# Designing a nanobody against an archaeal protein adenylyltransferase

The target was a protein adenylyltransferase from Archaea, possibly a single domain of it.

Target sequence: MIAAKIILLYEIPWWGAVLKAIEILRDHEQEIKRRFAVRRIGLFGSFVRGEETKESDIDILVEFEDPTFRNFMNLAFYLEDIFSRRVDLLTPEGISHRIRPYVEKEVVWAD

Starting nanobody, numbered sequentially along the chain: EVQLVESGGGLVQAGGSLRLSCVASGINLSREFIAWYRQPPGNERDWVATILQNVIRYADSVKGRFTVSRDNAKNTLYLQMNSLEPEDTATYYCWDYFNDIWGQGTLVTVSS

Predicted starting complex, target first:
């Protein structure tokens, strides 16, 4: 099963990075919601489009139940720790009106 | 119990169309990574398309001819196959990555 699953993903390698990232978010989702007052968290950008490199930041979209600077900064640090790389953390209010429809179409939510 | 059931396969002439369905139970398809695979007679399974929420990707061999869609109310994934070619003859499967569950498959035969 694991070996067969890895072989199937070999044919679609661009999904490997986004699937791994989603699994990491899902594994930590309850802690993220509890500790940082997060309502929803998801991926967008180069990881979802299959355009990431090993140097690429992970683009994260977050909706807070309680949007404070402390929650935002602490979540950013937490995410960089669990992913072991740079994270670009954005809220829906931080996305320009022009590009918001495109981000909303491509976001992959952890929940 | 998680289950996927494909249907809609059949015999069709080249140039024709078919719509396959993948009906899920025990999971919410809107949050799953689902792939369509096909297995031509005597060959290995080939990837056809994937869907993860609103992100859909296609194999080059079917791009422009096949379209994936999802009906969340019916918890059903569709594969609309247009401009069918004899090379599209295969048993078509849907696969749920996160649960590692396959459907039983539905046979599509495209005659020349």
């Amino acid at each position: 099963m694991i070996a067969a699953k890895i072989i199937l993903l070999y044919e679609i390698p661009w999904w490997g990075a986004v699937l791994k990232a989603i699994e990491i978010l899902r594994d930590h989702e309850q802690e993220i919601k509890r500790r940082f007052a997060v309502r929803r968290i998801g991926l967008f950008g180069s990881f979802v489009r299959g355009e990431e490199t090993k140097e690429s930041d992970i683009d994260i979209l977050v909706e807070f139940e309680d949007p404070t600077f402390r929650n935002f900064m602490n979540l950013a640090f937490y995410l960089e720790d669990i992913f072991s790389r740079r994270v670009d953390l954005l809220t829906p209010e931080g996305i320009s009106h022009r590009i918001r429809p495109y981000v909303e179409k491509e976001v992959v939510w952890a929940d | 119990e998680v289950q996927l059931v494909e249907s809609g396969g059949g015999l069709v002439q080249a140039g024709g169309s078919l719509r396959l369905s993948c009906v899920a139970s025990g999971i919410n398809l809107s949050r799953e990574f689902i792939a369509w695979y096909r297995q031509p007679p005597g060959n290995e399974r080939d990837w056809v398309a994937t869907i993860l929420q609103n992100v859909i990707r296609y194999a080059d061999s079917v791009k422009g001819r096949f379209t994936v869609s999802r009906d969340n109310a019916k918890n059903t994934l569709y594969l609309q196959m247009n401009s069918l070619e004899p090379e599209d003859t295969a048993t078509y499967y849907c696969w749920d990555y996160f649960n590692d569950i396959w459907g039983q498959g539905t046979l599509v035969t495209v005659s020349s």

All structures and binding effects described here were computed, not measured.

Round 1. Phe33Tyr, in the binder's CDR1, was predicted to impair binding. Both rings rested against the target's Trp15 and Leu19, so the added hydroxyl brought no new contact. Nearby, the binder's Thr50 lost its hydrogen bond to Trp15, and its Val55 lost touch with the target's Val48. The slightly longer side chain may have disturbed its neighbors. The starting nanobody remained the working design.

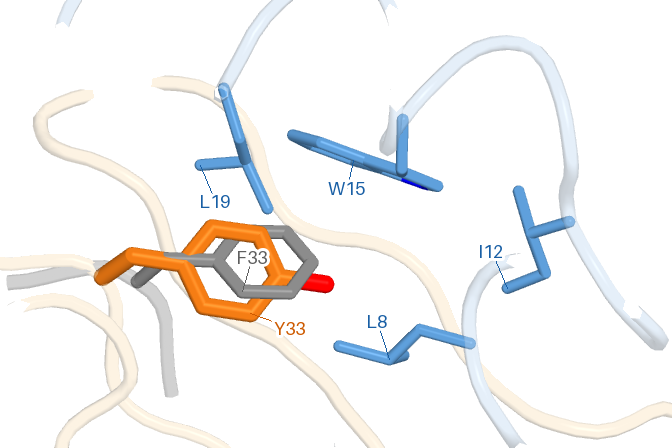
Phe33Tyr beside target Trp15 and Leu19, with the old side chain in gray, the new one in orange and target residues in blue. In every panel, a dashed line is a polar contact in that particular model; the text counts only contacts that most of the models share.

Round 2. With Arg31Trp, also in CDR1, computed binding went down sharply. Arginine had lain against the target's Asp111 while its backbone hydrogen-bonded to the target's Arg26. The tryptophan version had no reliable placement on the target. A flexible, positive side chain plausibly suited that acidic neighbor better than a bulky ring.

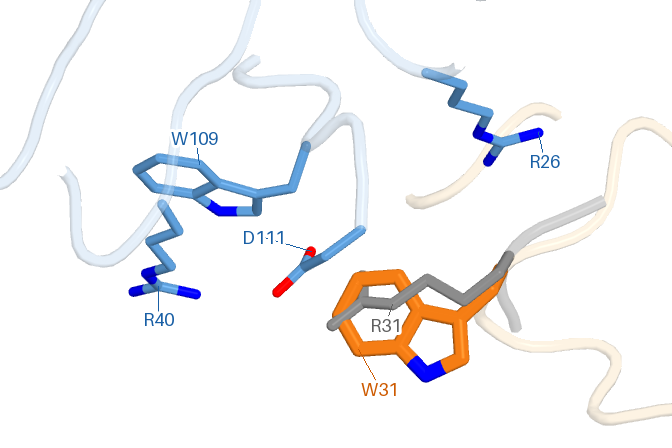
Arg31Trp with target Arg26, Arg40, Trp109 and Asp111.

Round 3. Tyr97Gln, in CDR3, was expected to hurt badly. The tyrosine had touched the target's Lys5, Leu9 and Leu19 and hydrogen-bonded to Glu23, with a backbone bond to Lys5 as well. Glutamine can form hydrogen bonds but lacks a broad ring to cover leucines, which may explain why no convincing complex emerged.

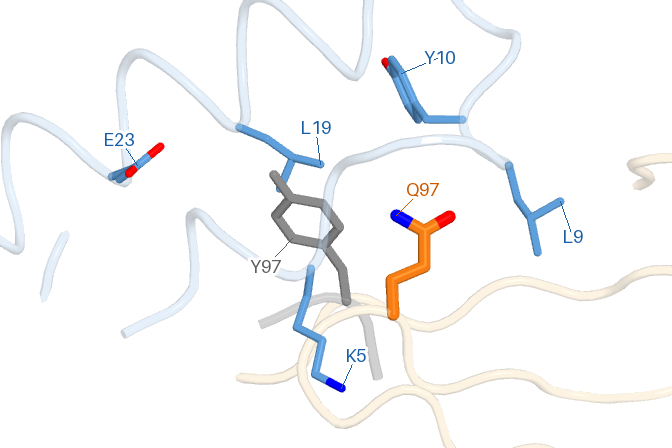
Tyr97Gln with target Lys5, Leu9, Leu19 and Glu23.

Round 4. Arg31Glu reduced predicted binding greatly and left the nanobody's position uncertain. It reversed the charge of a side chain that had sat against the target's Asp111. Repulsion could have contributed, but neutral tryptophan had also fared poorly, so losing arginine was the simpler explanation.

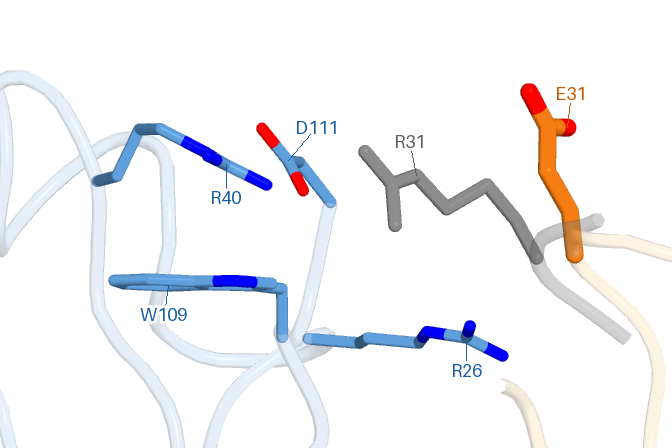
Arg31Glu with target Arg26, Arg40, Trp109 and Asp111.

Round 5. Tyr97Glu was far inferior by the score. Like glutamine, glutamate removed the ring that had covered the target's Leu9 and Leu19, and it added a negative charge where tyrosine had bonded to the target's Glu23. No dependable binding arrangement was found.

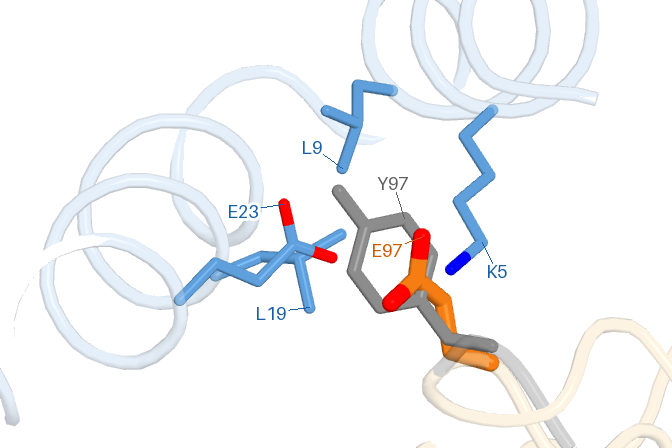
Tyr97Glu with target Lys5, Leu9, Leu19 and Glu23.

Round 6. Computed binding went down steeply with Thr50Glu, in CDR2. The small threonine had both nestled against the target's Trp15 and hydrogen-bonded to it. A longer, charged side chain probably could not reproduce that close fit, although the complex was too uncertain to show what happened.

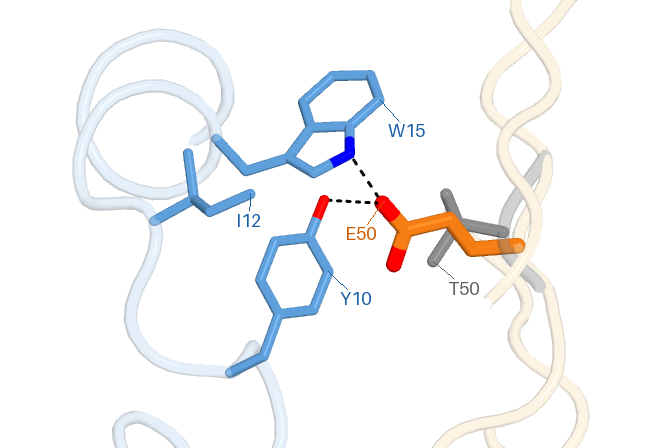
Thr50Glu with target Tyr10, Ile12 and Trp15.

Round 7. Together, Arg31Asn in CDR1 and Arg57Val in CDR2 were predicted to impair binding severely. Besides the Arg31 contacts already described, the pair put at risk those of Arg57, which had lain along the target's Trp14 and Trp15 and bonded to the backbone of Val48. No credible pose resulted. The two effects could not be separated, though replacing Arg31 alone had been costly before.

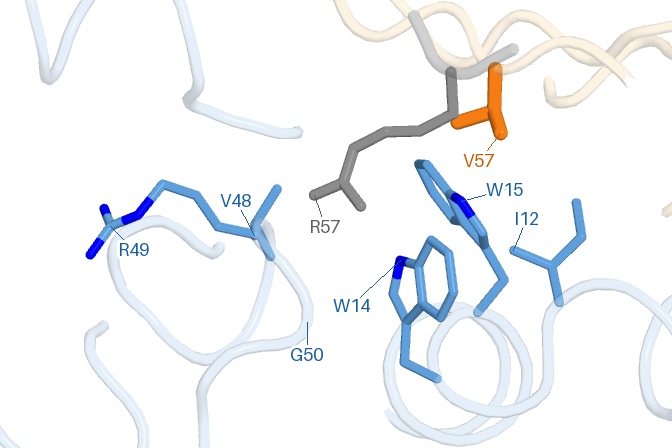
Arg57Val with target Trp14, Trp15, Val48 and Arg49.

Round 8. Phe98Trp, in CDR3, was predicted to improve binding. Phenylalanine had rested on the target's Leu19, Glu23 and Arg26. Tryptophan kept those contacts, reached Ile22 and formed a hydrogen bond to Glu23, while the binder's Asp100 picked up the target's Met1. A larger ring carrying an NH donor seemed well matched to this partly greasy, partly charged helix surface. This became the working design.

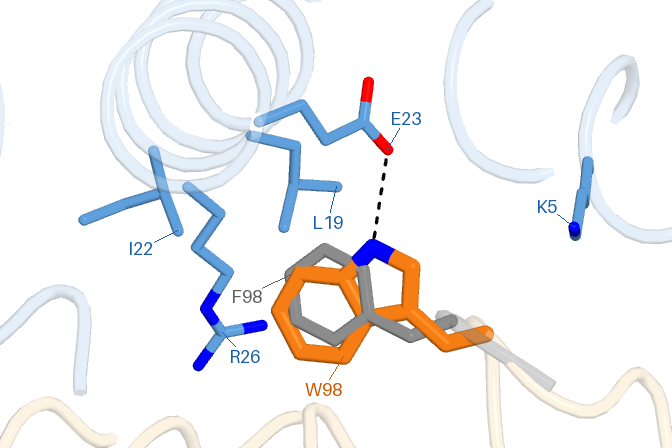
Phe98Trp with target Leu19, Ile22, Glu23 and Arg26.

Round 9. Predicted binding was essentially unchanged by Asn54Leu, in CDR2. Asparagine had only grazed the target's Glu104 and Lys105, whereas leucine settled against Lys105. Extra contact with a flexible lysine apparently offered little, and the change was not kept.

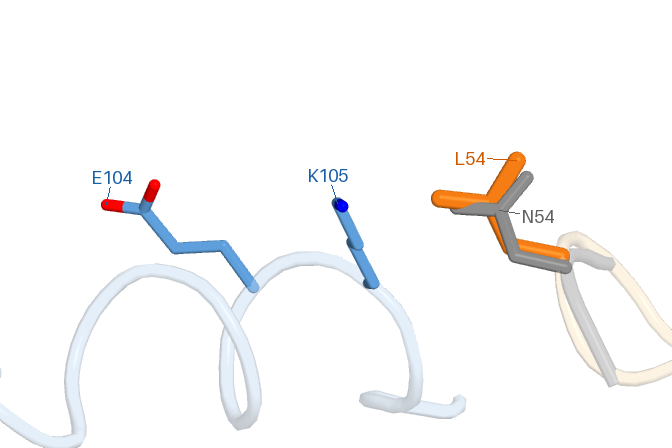
Asn54Leu with target Glu104 and Lys105.

Round 10. Leu52Asn, in CDR2, was expected to hurt a great deal. Leucine had bridged the target's Trp15 and Val108, both hydrophobic. Asparagine is similar in size but polar, so it probably made a poor partner for them, and the nanobody could no longer be placed with confidence.

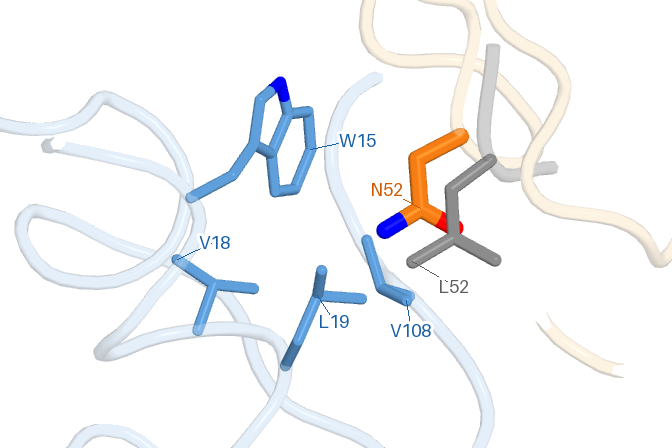
Leu52Asn with target Trp15, Val18, Leu19 and Val108.

Round 11. Trp98Gln reduced predicted binding. Where tryptophan had covered the target's Leu19, Ile22, Glu23 and Arg26, glutamine merely brushed Lys5 and Arg26. The binder's Tyr37 and Tyr97 gained hydrogen bonds, but these evidently did not make up for the missing ring. Trp98 stayed.

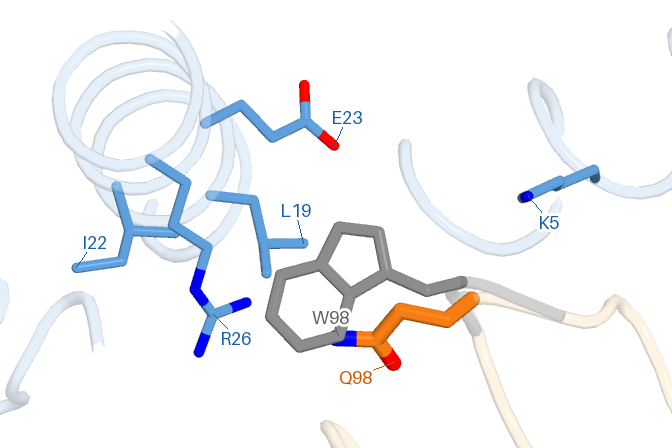
Trp98Gln with target Lys5, Leu19, Ile22, Glu23 and Arg26.

Round 12. Combining Leu52Ile with Tyr97Asp sent computed binding far down, with no trustworthy structure of the complex. In the working design, Leu52 touched the target's Trp15 and Val108, and Tyr97 touched its Lys5, Leu8 and Leu19. Aspartate continued the pattern of small polar residues faring badly in place of that ring, so the pair said little about isoleucine itself.

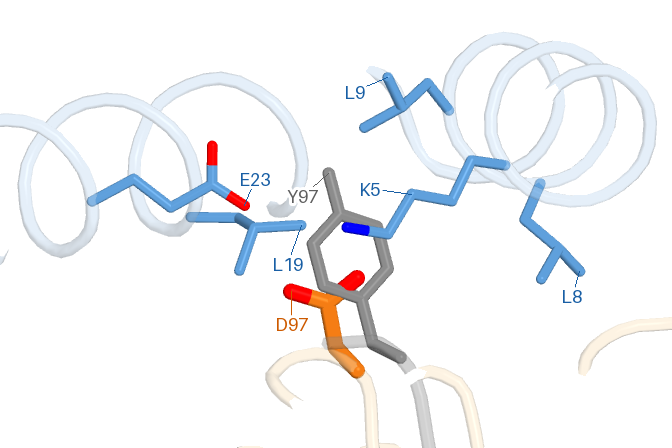
Tyr97Asp with target Lys5, Leu8, Leu19 and Glu23.

Round 13. Val55Met, in CDR2, was inferior by the score. Methionine kept valine's contacts with the target's Trp15 and Val48 and extended to Trp14, Val18 and Val108. Hydrogen bonds also appeared elsewhere, although the binder's Asp100 no longer rested on the target's Met1. The contacts did not explain the decline, and valine was retained.

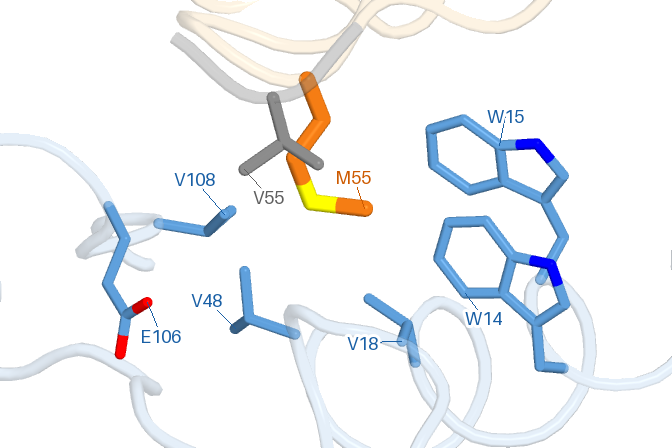
Val55Met with target Trp14, Trp15, Val18, Val48 and Val108.

Round 14. Arg57Leu was expected to hurt. Leucine lay against the target's Trp14 and Trp15 just as arginine had. However, the binder's Thr50 stopped packing against Trp15, and its Asp100 lost a hydrogen bond to the backbone of the target's Met1. These indirect losses may have accounted for the result, and the working design kept its arginine.

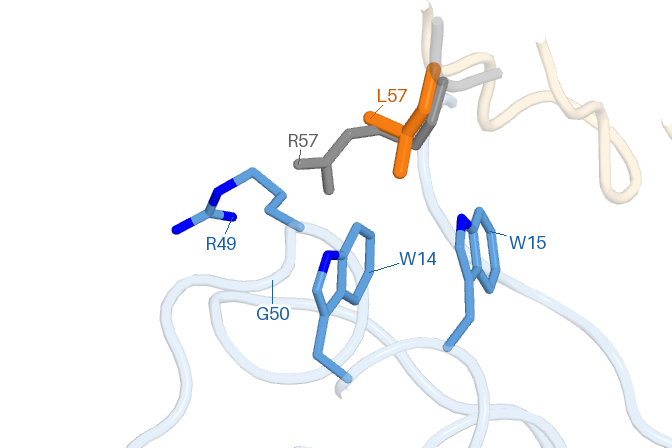
Arg57Leu with target Trp14, Trp15, Arg49 and Gly50.

Round 15. Leu52Trp paired with Arg57Lys greatly reduced predicted binding. Tryptophan added the target's Val18, Leu19 and Ile22 to leucine's contacts, and lysine kept Trp14 and Trp15 while bonding to the backbone of Arg49. Yet the binder lost the hydrogen bonds from its Thr50 to Trp15 and from its Arg31 backbone to the target's Arg26. The large ring may have pushed the surfaces out of register, but neither change was tested alone.

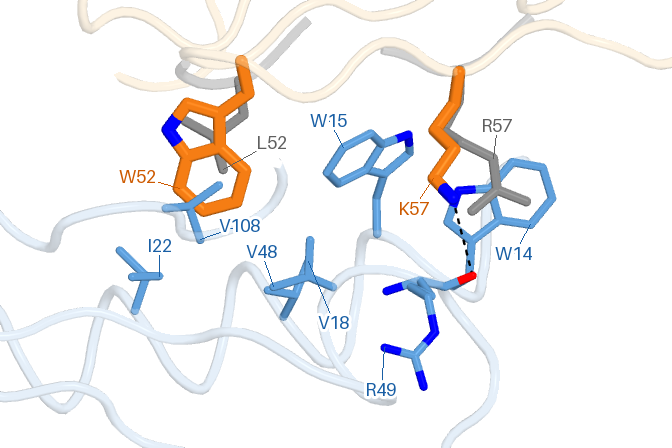
Leu52Trp and Arg57Lys with target Trp14, Trp15, Val18, Ile22, Arg49 and Val108.

Round 16. With Phe33Glu and Arg57Leu together, computed binding went up. Phenylalanine had touched the target's Leu8, Trp15 and Leu19, whereas glutamate touched only Leu19. Leu57 stayed on the target's Trp14 and Trp15. The pose shifted: the binder's Ala35 met Trp15, its Tyr37 bonded to the backbone of Glu11, its Trp47 traded Ile12 for Pro13, and its Arg31 let go of Arg26 and Asp111. Since Arg57Leu alone had been unfavorable, Phe33Glu made the difference in this pairing, perhaps because removing the ring let Trp15 sit closer against the nanobody. Both changes joined the working design.

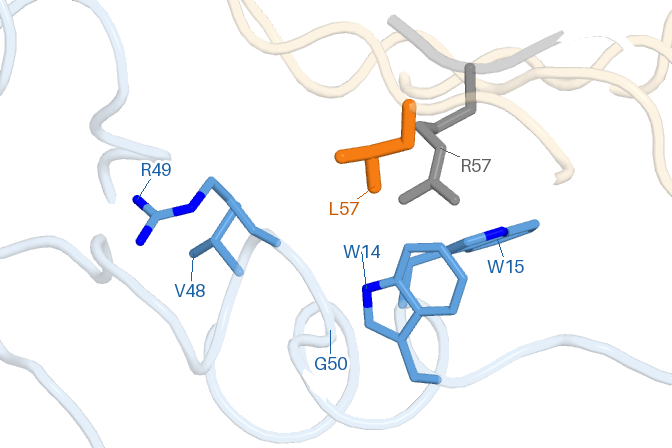
Arg57Leu with target Trp14, Trp15, Val48 and Arg49.

Round 17. Asp100Leu, in CDR3, was predicted to impair binding. In the shifted pose, neither side chain made lasting contact with the target, so the contacts offered no explanation. An effect on the loop's shape was possible, and aspartate stayed.

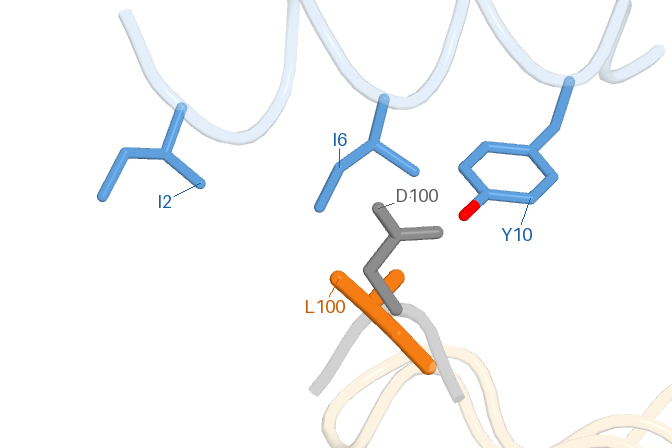
Asp100Leu with target Ile2, Ile6 and Tyr10.

Round 18. Thr50Asn and Tyr58Leu, both in CDR2, were together far inferior by the score. The nanobody took up a different pose, with Asn50 against the target's Ile99 in place of threonine's packing and hydrogen bond at Trp15. Binder position 58 had no stable contact before or after. Losing threonine was the likelier cause, given round 6, though this pair could not establish it. Neither change was kept.

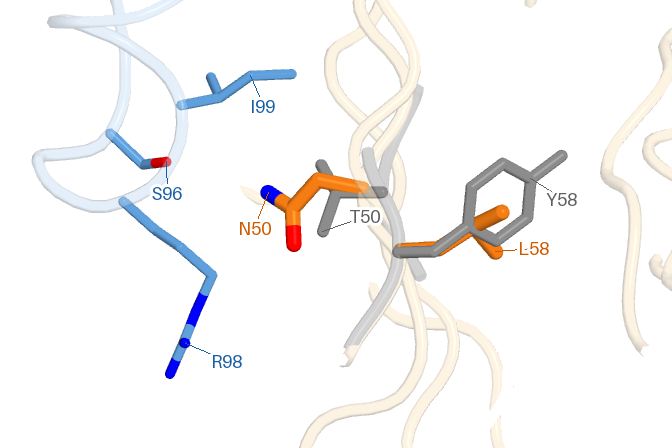
Thr50Asn and Tyr58Leu with target Ser96, Arg98 and Ile99, the old binder laid onto the new pose.

The best design overall came from round 16 and carried Phe33Glu, Arg57Leu and Phe98Trp. Its predicted binding was greatly improved over the start, although its modelled interface was only moderately certain.

Final sequence: EVQLVESGGGLVQAGGSLRLSCVASGINLSREEIAWYRQPPGNERDWVATILQNVILYADSVKGRFTVSRDNAKNTLYLQMNSLEPEDTATYYCWDYWNDIWGQGTLVTVSS

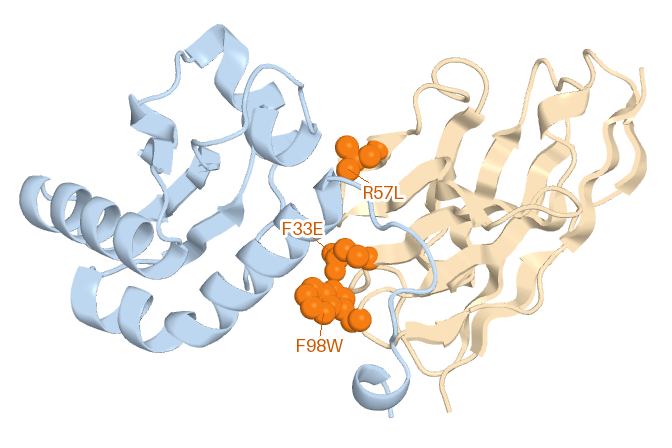
The whole final complex, with the target in pale blue, the binder in pale orange and side chains that differ from the start as orange spheres.

The predictions favored a binder built around the target's Trp15 and Leu19. Trp15 was surrounded by the binder's Ala35, Trp47, Thr50, Leu57, Trp95 and Tyr97, with the small Thr50 supplying a hydrogen bond. Leu19 was covered by the binder's Glu33, Leu52, Tyr97 and Trp98. Aromatic rings were preferred at 97 and 98, with tryptophan the best tried at 98, and modest hydrophobic side chains suited 52 and 55. At the edges, the binder's Gln53 and Tyr37 bonded to the backbone of the target's Trp109 and Glu11, respectively, though neither was varied.

Glu33 and Leu57 were favored as a pair: leucine alone was expected to hurt, and glutamate alone was untested. The predictions also supported keeping the binder's Asp100 and Arg31, although Arg31 was varied only before the shift that removed its contacts. They argued against replacing Thr50, putting small polar residues at 52, 97 or 98, and adding bulk at 33 or 55. A side chain that touched more of this target did not reliably improve computed binding.